The target is an mRNA interferase from Lactobacillaceae, a type of enzyme that cleaves messenger RNA. The site spans strands and neighbouring loops, with nonpolar residues bordered by acidic and basic ones.

Target sequence: MAMYAKQGQIGWMNLSPTVGHEQGRRRPVLIVSNNYFNQHNGGMVKVVPITTNEKEFPLHIELPDDLPIEGKVLLEHERSIDIVSRKFEVICEVPDDYMKKIVHLMKLTY

Starting nanobody: QVQLQESGGGLVQAGGSLRLSCAAAGRTLNDYIIGWFRQAPGKEREFVGTMRFRRGSTYYADSVKGRFIISRDNAKNTVYLQMNSLKPEDTAVYYCAAGPARPTPRIDTLYWGQGTQVTVSS

Predicted complex (target, then binder):
Amino acid sequence: MAMYAKQGQIGWMNLSPTVGHEQGRRRPVLIVSNNYFNQHNGGMVKVVPITTNEKEFPLHIELPDDLPIEGKVLLEHERSIDIVSRKFEVICEVPDDYMKKIVHLMKLTY
Amino acid sequence: QVQLQESGGGLVQAGGSLRLSCAAAGRTLNDYIIGWFRQAPGKEREFVGTMRFRRGSTYYADSVKGRFIISRDNAKNTVYLQMNSLKPEDTAVYYCAAGPARPTPRIDTLYWGQGTQVTVSS
Repeated sequence: MAMYAKQGQIGWMNLSPTVGHEQGRRRPVLIVSNNYFNQHNGGMVKVVPITTNEKEFPLHIELPDDLPIEGKVLLEHERSIDIVSRKFEVICEVPDDYMKKIVHLMKLTY
Repeated sequence: QVQLQESGGGLVQAGGSLRLSCAAAGRTLNDYIIGWFRQAPGKEREFVGTMRFRRGSTYYADSVKGRFIISRDNAKNTVYLQMNSLKPEDTAVYYCAAGPARPTPRIDTLYWGQGTQVTVSS
């Protein structure tokens, strides 16, 4: 049951080839795909990475201030990822209004 | 470069309390998010809660909200998990993990402790 990530969750995820170590490289990501997609696509979800080391760019959106993690989501770096094989470890959830803003901005690139 | 060691696990009766510690060596936790996770036999690892060490801000799983409290002692480079109103369902090996609070494109590493067993009996 924990195999289905929820839209709006931020967590650590292995985005590189699997190396078999829990202390391997993990990147924080935001789950952007909606929950219907997440539940009906065999463990596939869509994510955007989170980072702090970026210059200003229209598709780099700052996270809310109250979260445990700092940085910006990089909307142009959306990827489809198999969450089952990638060891997703939750950190927190973004507020609903922030998630709606992210979805709105992503739609502008289609 | 960060070594984490959990301690404080044990056997406790339902309704009781227990405090776990996650002590860090190698680096200060000031630039890290500390997460608590747990894994019961035959189950996947489950999120419990996180803390931004420098600021003290926290986030909890719904299943533990109001019962578990994450705190810190900066001088001892240690994070605590205070577990109150314990239930048999809280029985698990508890792990702490540390990841950067300010991630960069180049390096994101998640460090794990070895785990400490918590058993809640009725």

All structures and binding changes here are computed predictions, not observations. Numbering is sequential along each chain, not by an antibody scheme. Each design edits the template, the best binder so far. Edited residues belong to the binder, and the residues they touch belong to the target.

Problem: Would Ile33Trp + Tyr59Phe likely compromise the binder's hold? Ile33 in CDR1 rests against target Trp12, Pro68 and Ile69. Tyr59 in CDR2 touches Cys92 and hydrogen-bonds to Glu93.

Solution: Unlikely; the predicted hold tightens, and this design becomes the template. Trp33 keeps the old contacts and also reaches Ile91, while Phe59 retains only Cys92. The larger ring may cover the nonpolar patch better, though neither edit is tested alone.

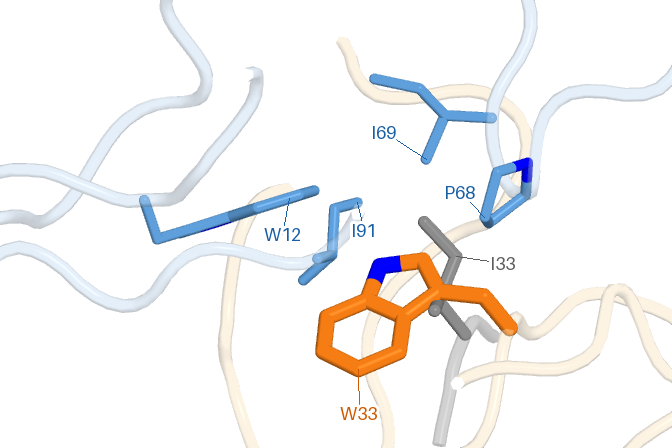
Ile33Trp beside target Trp12, Pro68, Ile69 and Ile91, with the old side chain gray, the new one orange and target residues blue. Throughout, dashed lines are the polar contacts of just the one model drawn; the text goes by what most predictions agree on, which may be fewer bonds.

Problem: How should Arg52Val + Pro100Met rank against the template? Arg52 in CDR2 touches target Pro68 and forms a salt bridge with Glu70. Pro100 in CDR3 lies against Trp12.

Solution: Far below it in predicted binding. Val52 keeps only Pro68, and Met100 merely grazes Trp12 and Ile69. Losing a polar partner for Glu70, proline's fit against Trp12, or both could explain the drop.

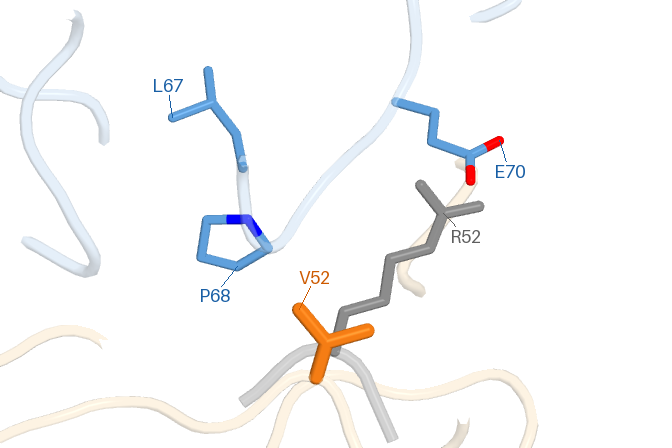
Arg52Val with target Leu67, Pro68 and Glu70.

Problem: Is weaker binding predicted for Trp33Met + Thr50Ile + Pro100Ala + Arg106Tyr? Trp33 covers the target's nonpolar patch, and Thr50 in CDR2 hydrogen-bonds to the Ile91 backbone. Pro100 meets Trp12, and Arg106 brushes Arg25.

Solution: Yes, far weaker binding is predicted, and the binder cannot be placed reliably. Isoleucine lacks threonine's hydroxyl and methionine lacks tryptophan's broad face, so several losses may add up.

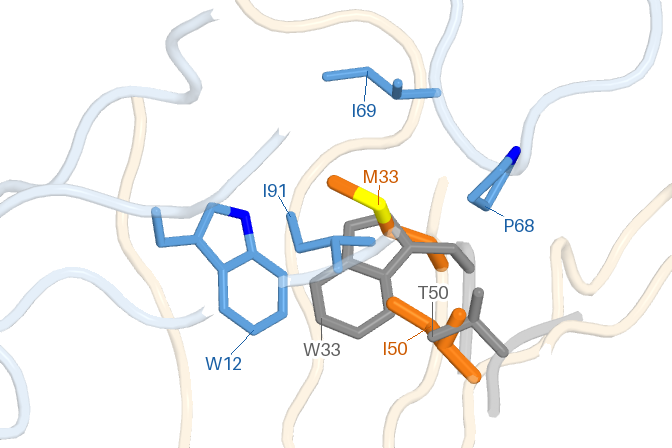
Trp33Met + Thr50Ile with target Trp12, Pro68, Ile69 and Ile91.

Problem: Does Ala101Lys + Pro103Tyr + Thr104His + Arg106Asp lose or gain predicted affinity? In CDR3, Ala101 and Pro103 make backbone hydrogen bonds with target Glu70 and Thr52 respectively, and Pro103 nestles against Pro28 and Ile69. Thr104 and Arg106 make only glancing contact.

Solution: It loses much of its predicted affinity, with no dependable binding mode. Bulkier side chains may keep the loop from lying close enough to pair its backbone with the target's.

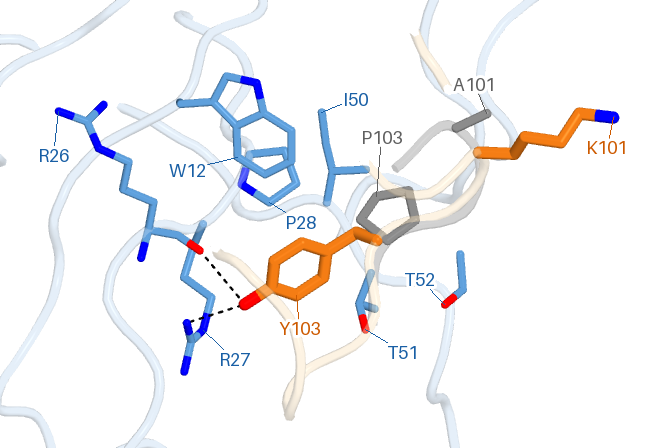
Pro103Tyr + Ala101Lys with target Trp12, Arg26, Arg27, Pro28, Ile50, Thr51 and Thr52.

Problem: Would Arg52Val + Phe59Leu + Thr104Val + Leu110Ile likely loosen the hold? Arg52 pairs with target Glu70, Phe59 touches Cys92, Thr104 skims Thr51 to Asn53, and Leu110 in CDR3 leans on Trp12.

Solution: Yes, the predicted hold is far weaker and the binder's position uncertain. Valine again offers Glu70 nothing polar, making it a suspect, although it never appears alone.

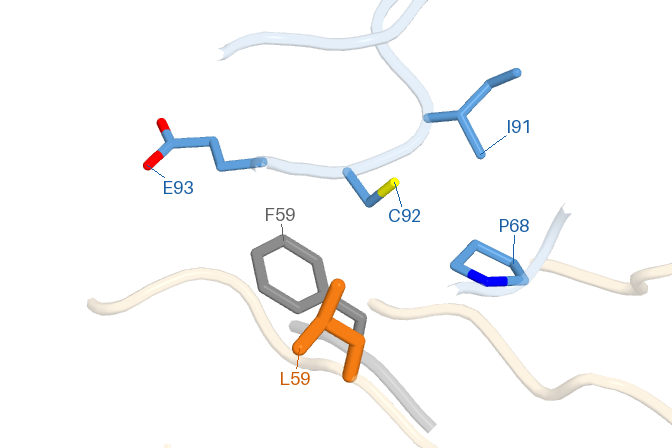
Phe59Leu with target Pro68, Ile91, Cys92 and Glu93.

Problem: Where should Trp33Met + Ser57Thr + Pro105Val + Leu110Gly rank? Trp33 and Leu110 both touch target Trp12, Ser57 in CDR2 grazes Asp66, and the Pro105 backbone hydrogen-bonds to Arg27.

Solution: Far below the template in predicted binding, with no trustworthy complex. Shrinking two side chains around Trp12 plausibly removes much of its nonpolar cover.

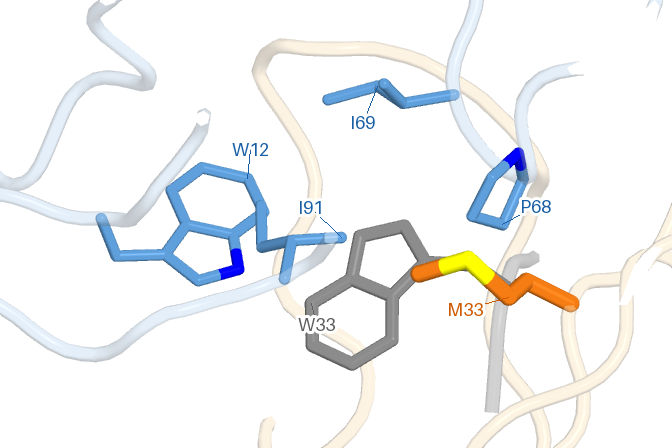
Trp33Met with target Trp12, Pro68, Ile69 and Ile91.

Problem: Would one expect Arg52Asn + Phe59Tyr to bind less well? Arg52 touches target Pro68 and salt-bridges to Glu70, while Phe59 meets Cys92.

Solution: No, better binding is expected, and this becomes the template. Asn52 hydrogen-bonds to Glu70 and the Pro68 backbone, and Tyr59 touches Pro68, Cys92 and Glu93. Binder Arg54 gains a salt bridge to Glu70, while binder Arg55 trades one with Asp66 for a bond to the Asp65 backbone. Position 52 seems not to need a charge when neighbouring arginines supply it.

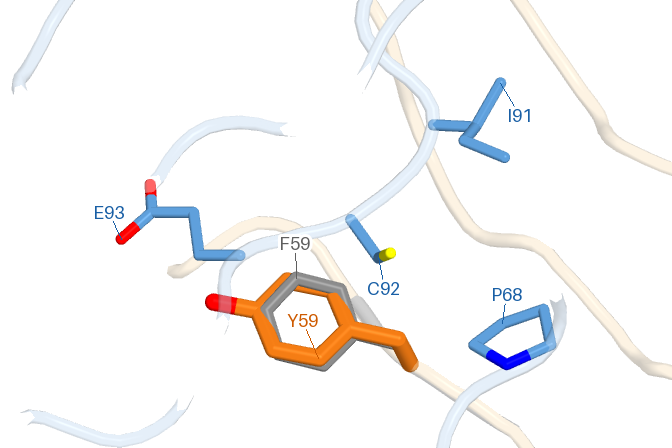
Phe59Tyr with target Pro68, Ile91, Cys92 and Glu93.

Problem: Does Ser57Ala + Thr109Tyr gain or lose predicted affinity? Ser57 now touches target Asp66 and hydrogen-bonds to the Leu67 backbone. Thr109 in CDR3 has no lasting contact.

Solution: Predicted affinity falls sharply, and no reliable placement emerges. Alanine gives up a hydroxyl, but tyrosine could instead disturb the shape of CDR3. The contacts do not settle it.

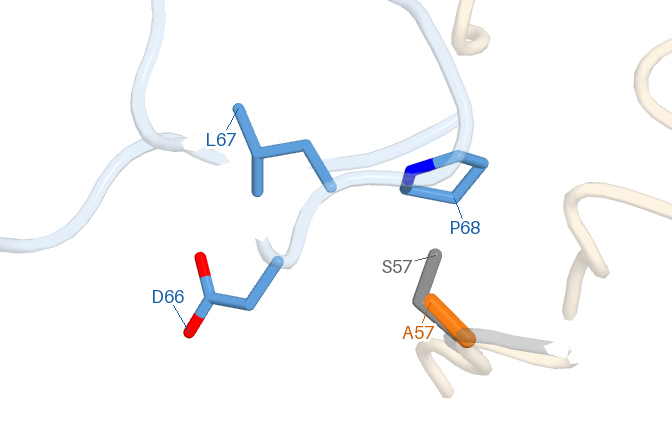
Ser57Ala overlaid on the template's pose, with target Asp66, Leu67 and Pro68.

Problem: Would Arg102Tyr + Thr104Ser likely compromise the hold? Arg102 in CDR3 touches target Thr52 and salt-bridges to Glu70. Thr104 brushes Thr51 and Thr52.

Solution: Yes, the predicted hold weakens. Tyr102 still touches Glu70 but has no charge to offer, and Ser104 only skims Thr51. Binder Asn52 and Arg54 also lose their bonds to Glu70, suggesting that this polar network works as a unit.

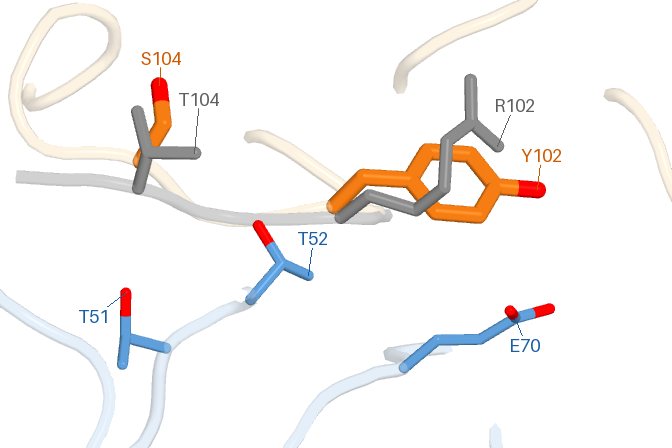
Arg102Tyr + Thr104Ser with target Thr51, Thr52 and Glu70.

Problem: How should Arg55Thr + Ala101Lys + Arg102Asn + Leu110Lys rank? Both arginines salt-bridge to target Glu70, and Arg55 also bonds to the Asp65 backbone. Ala101 pairs with the Glu70 backbone, and Leu110 touches Trp12.

Solution: Far below the template in predicted binding, with the binder's placement unresolved. The new lysines apparently cannot stand in for the arginines, and one puts charge where leucine made a nonpolar contact.

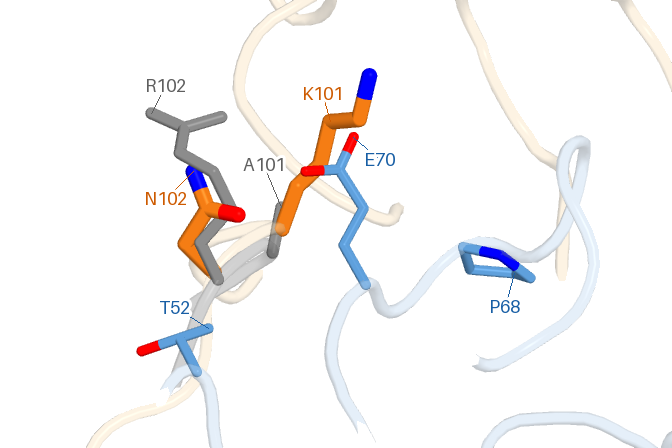
Ala101Lys + Arg102Asn with target Thr52, Pro68 and Glu70.

Problem: Is Tyr59Val + Leu110Met predicted to bind less well than the template? Tyr59 lies against target Pro68, Cys92 and Glu93, and Leu110 against Trp12.

Solution: No, comparable binding is predicted, and the template stays. Val59 keeps Pro68 and Cys92, and Met110 keeps Trp12. Binder framework residues Phe37 and Phe47 pick up Ile91 and Cys92 respectively, perhaps compensating for the lost ring.

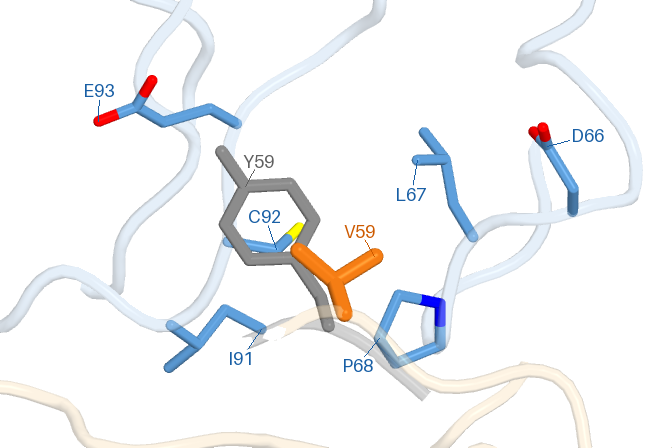
Tyr59Val with target Asp66, Leu67, Pro68, Ile91, Cys92 and Glu93.

Problem: Is predicted affinity lost or gained with Pro100Val + Pro103Ala? Pro100 touches target Trp12. Pro103 sits against Pro28 and Ile69, its backbone bonded to Thr52.

Solution: A large loss is predicted. Val100 hardly reaches Trp12, while Ala103 keeps the Thr52 bonds and adds contacts but leaves Pro28. Binder Asp108 loses its links to Trp12 and Arg27. The prolines may hold CDR3 in a binding shape, a benefit that extra contacts would not replace.

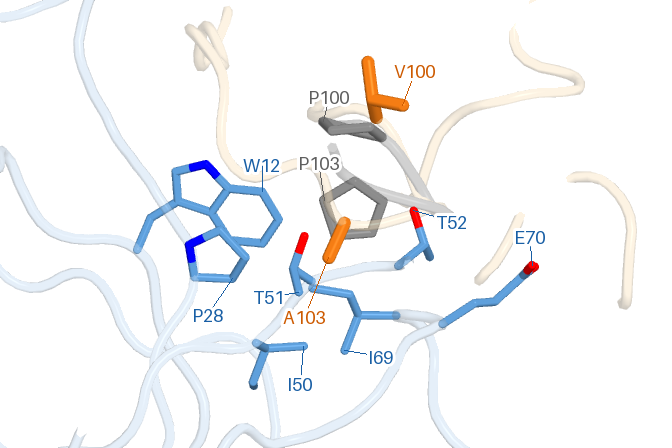
Pro103Ala + Pro100Val with target Trp12, Pro28, Ile50, Thr51, Thr52, Ile69 and Glu70.

Problem: Would Ser57Gly + Ala101Phe + Pro105Ile + Leu110Ile likely weaken the hold? Ser57 bonds to the target's Leu67 backbone, the backbones of Ala101 and Pro105 bond to Glu70 and Arg27 respectively, and Leu110 touches Trp12.

Solution: Yes, greatly, according to the prediction. Phe101 adds contact along Pro68 to Glu70 and Ile110 retains Trp12, but Gly57 disengages and Ile105 only grazes Arg27. Binder Asn52 and Arg54 lose their Glu70 bonds, possibly because the new ring crowds that network.

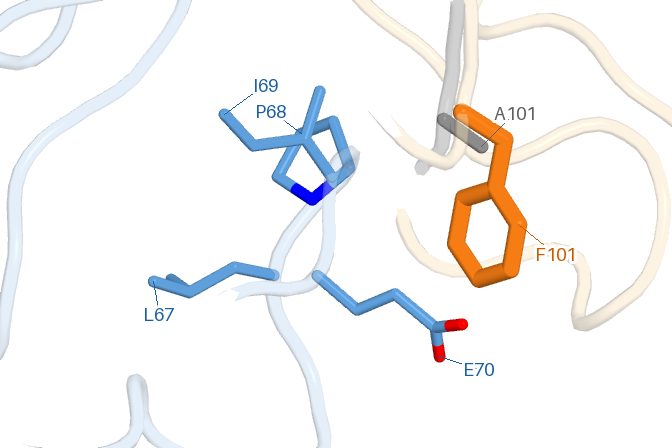
Ala101Phe with target Leu67, Pro68, Ile69 and Glu70.

Problem: How should Thr104Val + Arg106His rank? Thr104 lightly touches target Thr51 and Thr52, and Arg106 has no persistent partner.

Solution: About level in predicted binding, so the template stays. Val104 keeps the same light contacts, His106 brushes Arg27, and binder Pro103 gains Ile50. Both edited side chains seem peripheral.

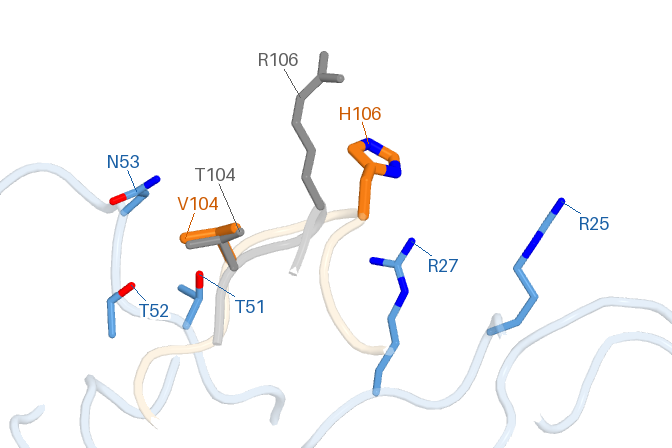
Thr104Val + Arg106His with target Arg25, Arg27, Thr51, Thr52 and Asn53.

Problem: Would one expect Thr50Tyr + Pro105Gln to bind less well? Thr50 touches target Pro68 and Ile91 and bonds to the Ile91 backbone. The Pro105 backbone bonds to Arg27.

Solution: Yes, far weaker binding is predicted, with no credible docked arrangement. Tyrosine is probably too long to reproduce threonine's close hydrogen bond, though Gln105 may share the blame.

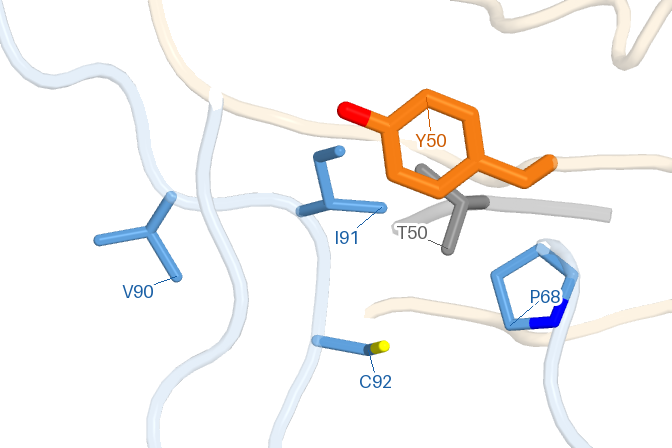
Thr50Tyr with target Pro68, Val90, Ile91 and Cys92.

Problem: Does Asn52Tyr + Tyr59Ala lose or gain predicted affinity? Asn52 hydrogen-bonds to target Glu70 and the Pro68 backbone. Tyr59 touches Pro68, Cys92 and Glu93.

Solution: Neither, by prediction, and the template stays. Tyr52 touches Pro68 and still hydrogen-bonds to Glu70, while Ala59 retains Pro68 and Cys92. This suggests that hydrogen bonding matters more than size at 52, and that 59 can do without a ring.

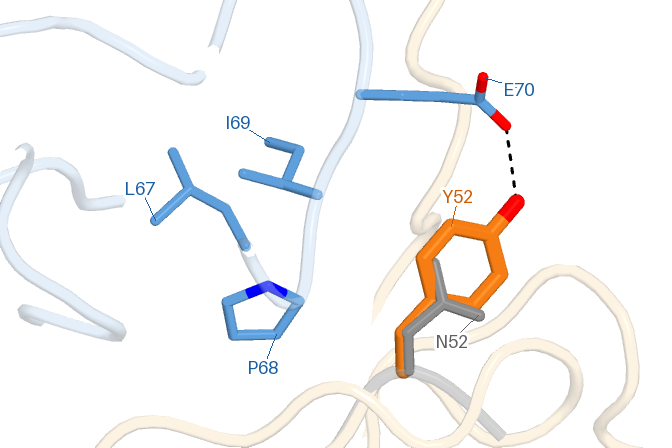
Asn52Tyr with target Leu67, Pro68, Ile69 and Glu70.

Problem: Would Asn52Val + Pro103Met + Thr104Tyr + Asp108Trp likely compromise the hold? Asn52 bonds to target Glu70, Pro103 pairs with the Thr52 backbone, and Thr104 skims Thr51 and Thr52. Asp108 in CDR3 bonds to Trp12 through its backbone and salt-bridges to Arg27.

Solution: Yes, a severe loss is predicted, and the binder finds no convincing position. Polar partners disappear while CDR3 gains bulk and loses a proline, any of which could contribute.

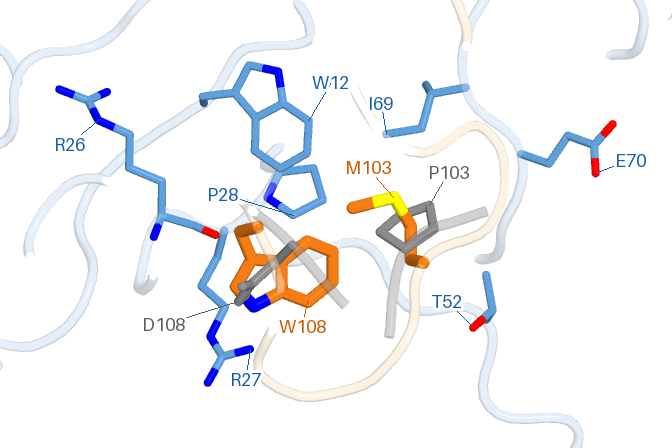
Pro103Met + Asp108Trp with target Trp12, Arg26, Arg27, Pro28, Thr52, Ile69 and Glu70.

Problem: Where should Thr50His + Arg55Lys + Tyr59Ile + Asp108Lys rank? Thr50 bonds to the target's Ile91 backbone, Arg55 engages Asp65 and Glu70, Tyr59 touches Pro68, Cys92 and Glu93, and Asp108 pairs with Arg27.

Solution: Far below the template in predicted binding, with the pose in doubt. Lys108 would bring a like charge near Arg27, and histidine may not fit where threonine does. Both are plausible causes, but neither is isolated.

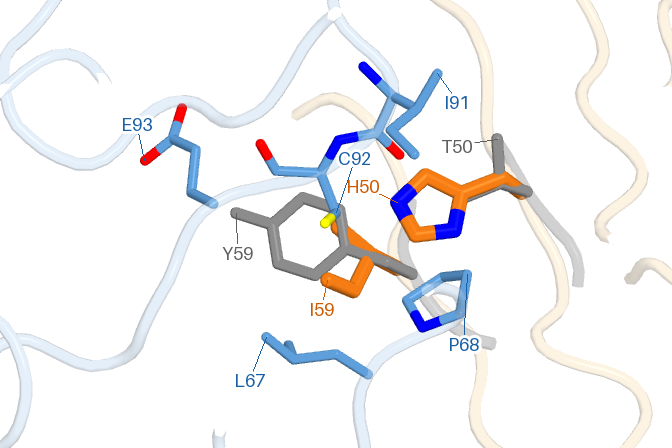
Tyr59Ile + Thr50His overlaid on the template's pose, with target Leu67, Pro68, Ile91, Cys92 and Glu93.

Problem: Is weaker binding predicted for Ser57Ala + Tyr59Phe + Pro105Ser + Ile107Gly? Ser57 bonds to the target's Leu67 backbone, Tyr59 touches Pro68, Cys92 and Glu93, and the Pro105 backbone bonds to Arg27. Ile107 has no stable contact.

Solution: No, better binding is predicted, and these edits are kept. Ala57 rests against Asp66 and Leu67, and Phe59 preserves tyrosine's contacts. The backbones of Ser105 and Gly107 bond to Thr51 and Arg25 respectively. Binder Pro103 gains Trp12, Ile50 and a bond to Thr51, although binder Asp108 loses its bonds to Trp12 and Arg27. Small residues may let CDR3 settle closer. Since Ala57 is tolerated here, Thr109Tyr becomes the likelier cause of their earlier joint loss.

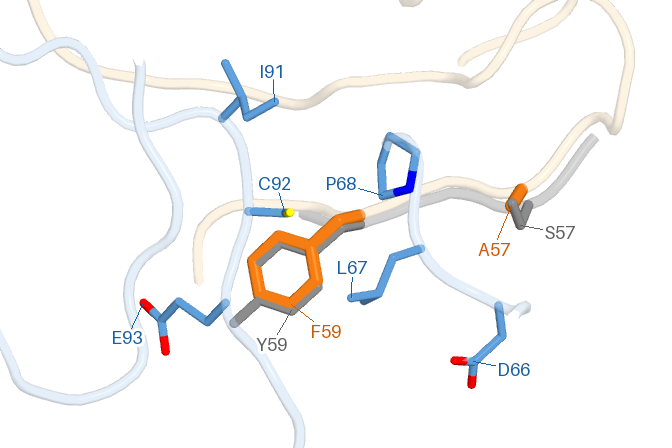
Tyr59Phe + Ser57Ala with target Asp66, Leu67, Pro68, Ile91, Cys92 and Glu93.

This last design is the best overall, with a confidently modelled interface and far better predicted binding than the start. It carries Ile33Trp + Arg52Asn + Ser57Ala + Tyr59Phe + Pro105Ser + Ile107Gly.

Final sequence: QVQLQESGGGLVQAGGSLRLSCAAAGRTLNDYWIGWFRQAPGKEREFVGTMNFRRGATFYADSVKGRFIISRDNAKNTVYLQMNSLKPEDTAVYYCAAGPARPTSRGDTLYWGQGTQVTVSS

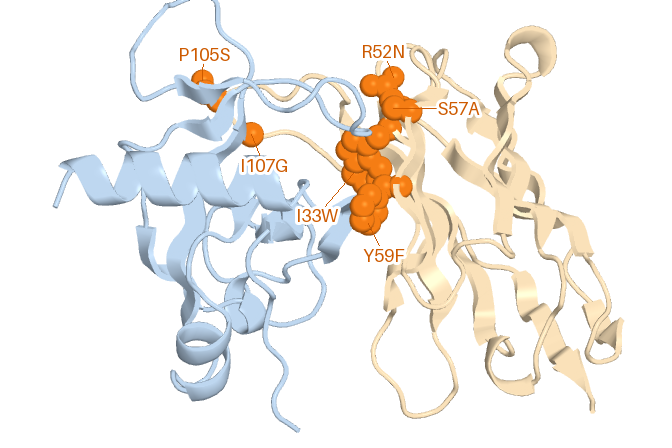
The final complex, with the target pale blue, the binder pale orange and side chains that differ from the start as orange spheres.

The predictions favor nonpolar cover for target Trp12, Pro68 and Ile91, supplied by binder Trp33, with Pro100 and leucine or methionine at 110 also meeting Trp12. They favor a small hydroxyl-bearing residue, Thr50, against the target's Ile91 backbone. Target Glu70 is best served by a hydrogen-bond donor at binder position 52 and arginines at 54, 55 and 102. In CDR3, they favor compact Ala101 and Pro103 pairing with the backbones of target Glu70 and Thr52, together with small residues at 105 and 107. Binder positions 59, 104 and 106 allow more variety.

Because the edits come in groups, individual causes remain inferred. With that caveat, the predictions favor avoiding valine at binder position 52, methionine at 33, larger residues at 50, 101 or 109, replacement of Pro100 or Pro103, and removal of the arginines around target Glu70.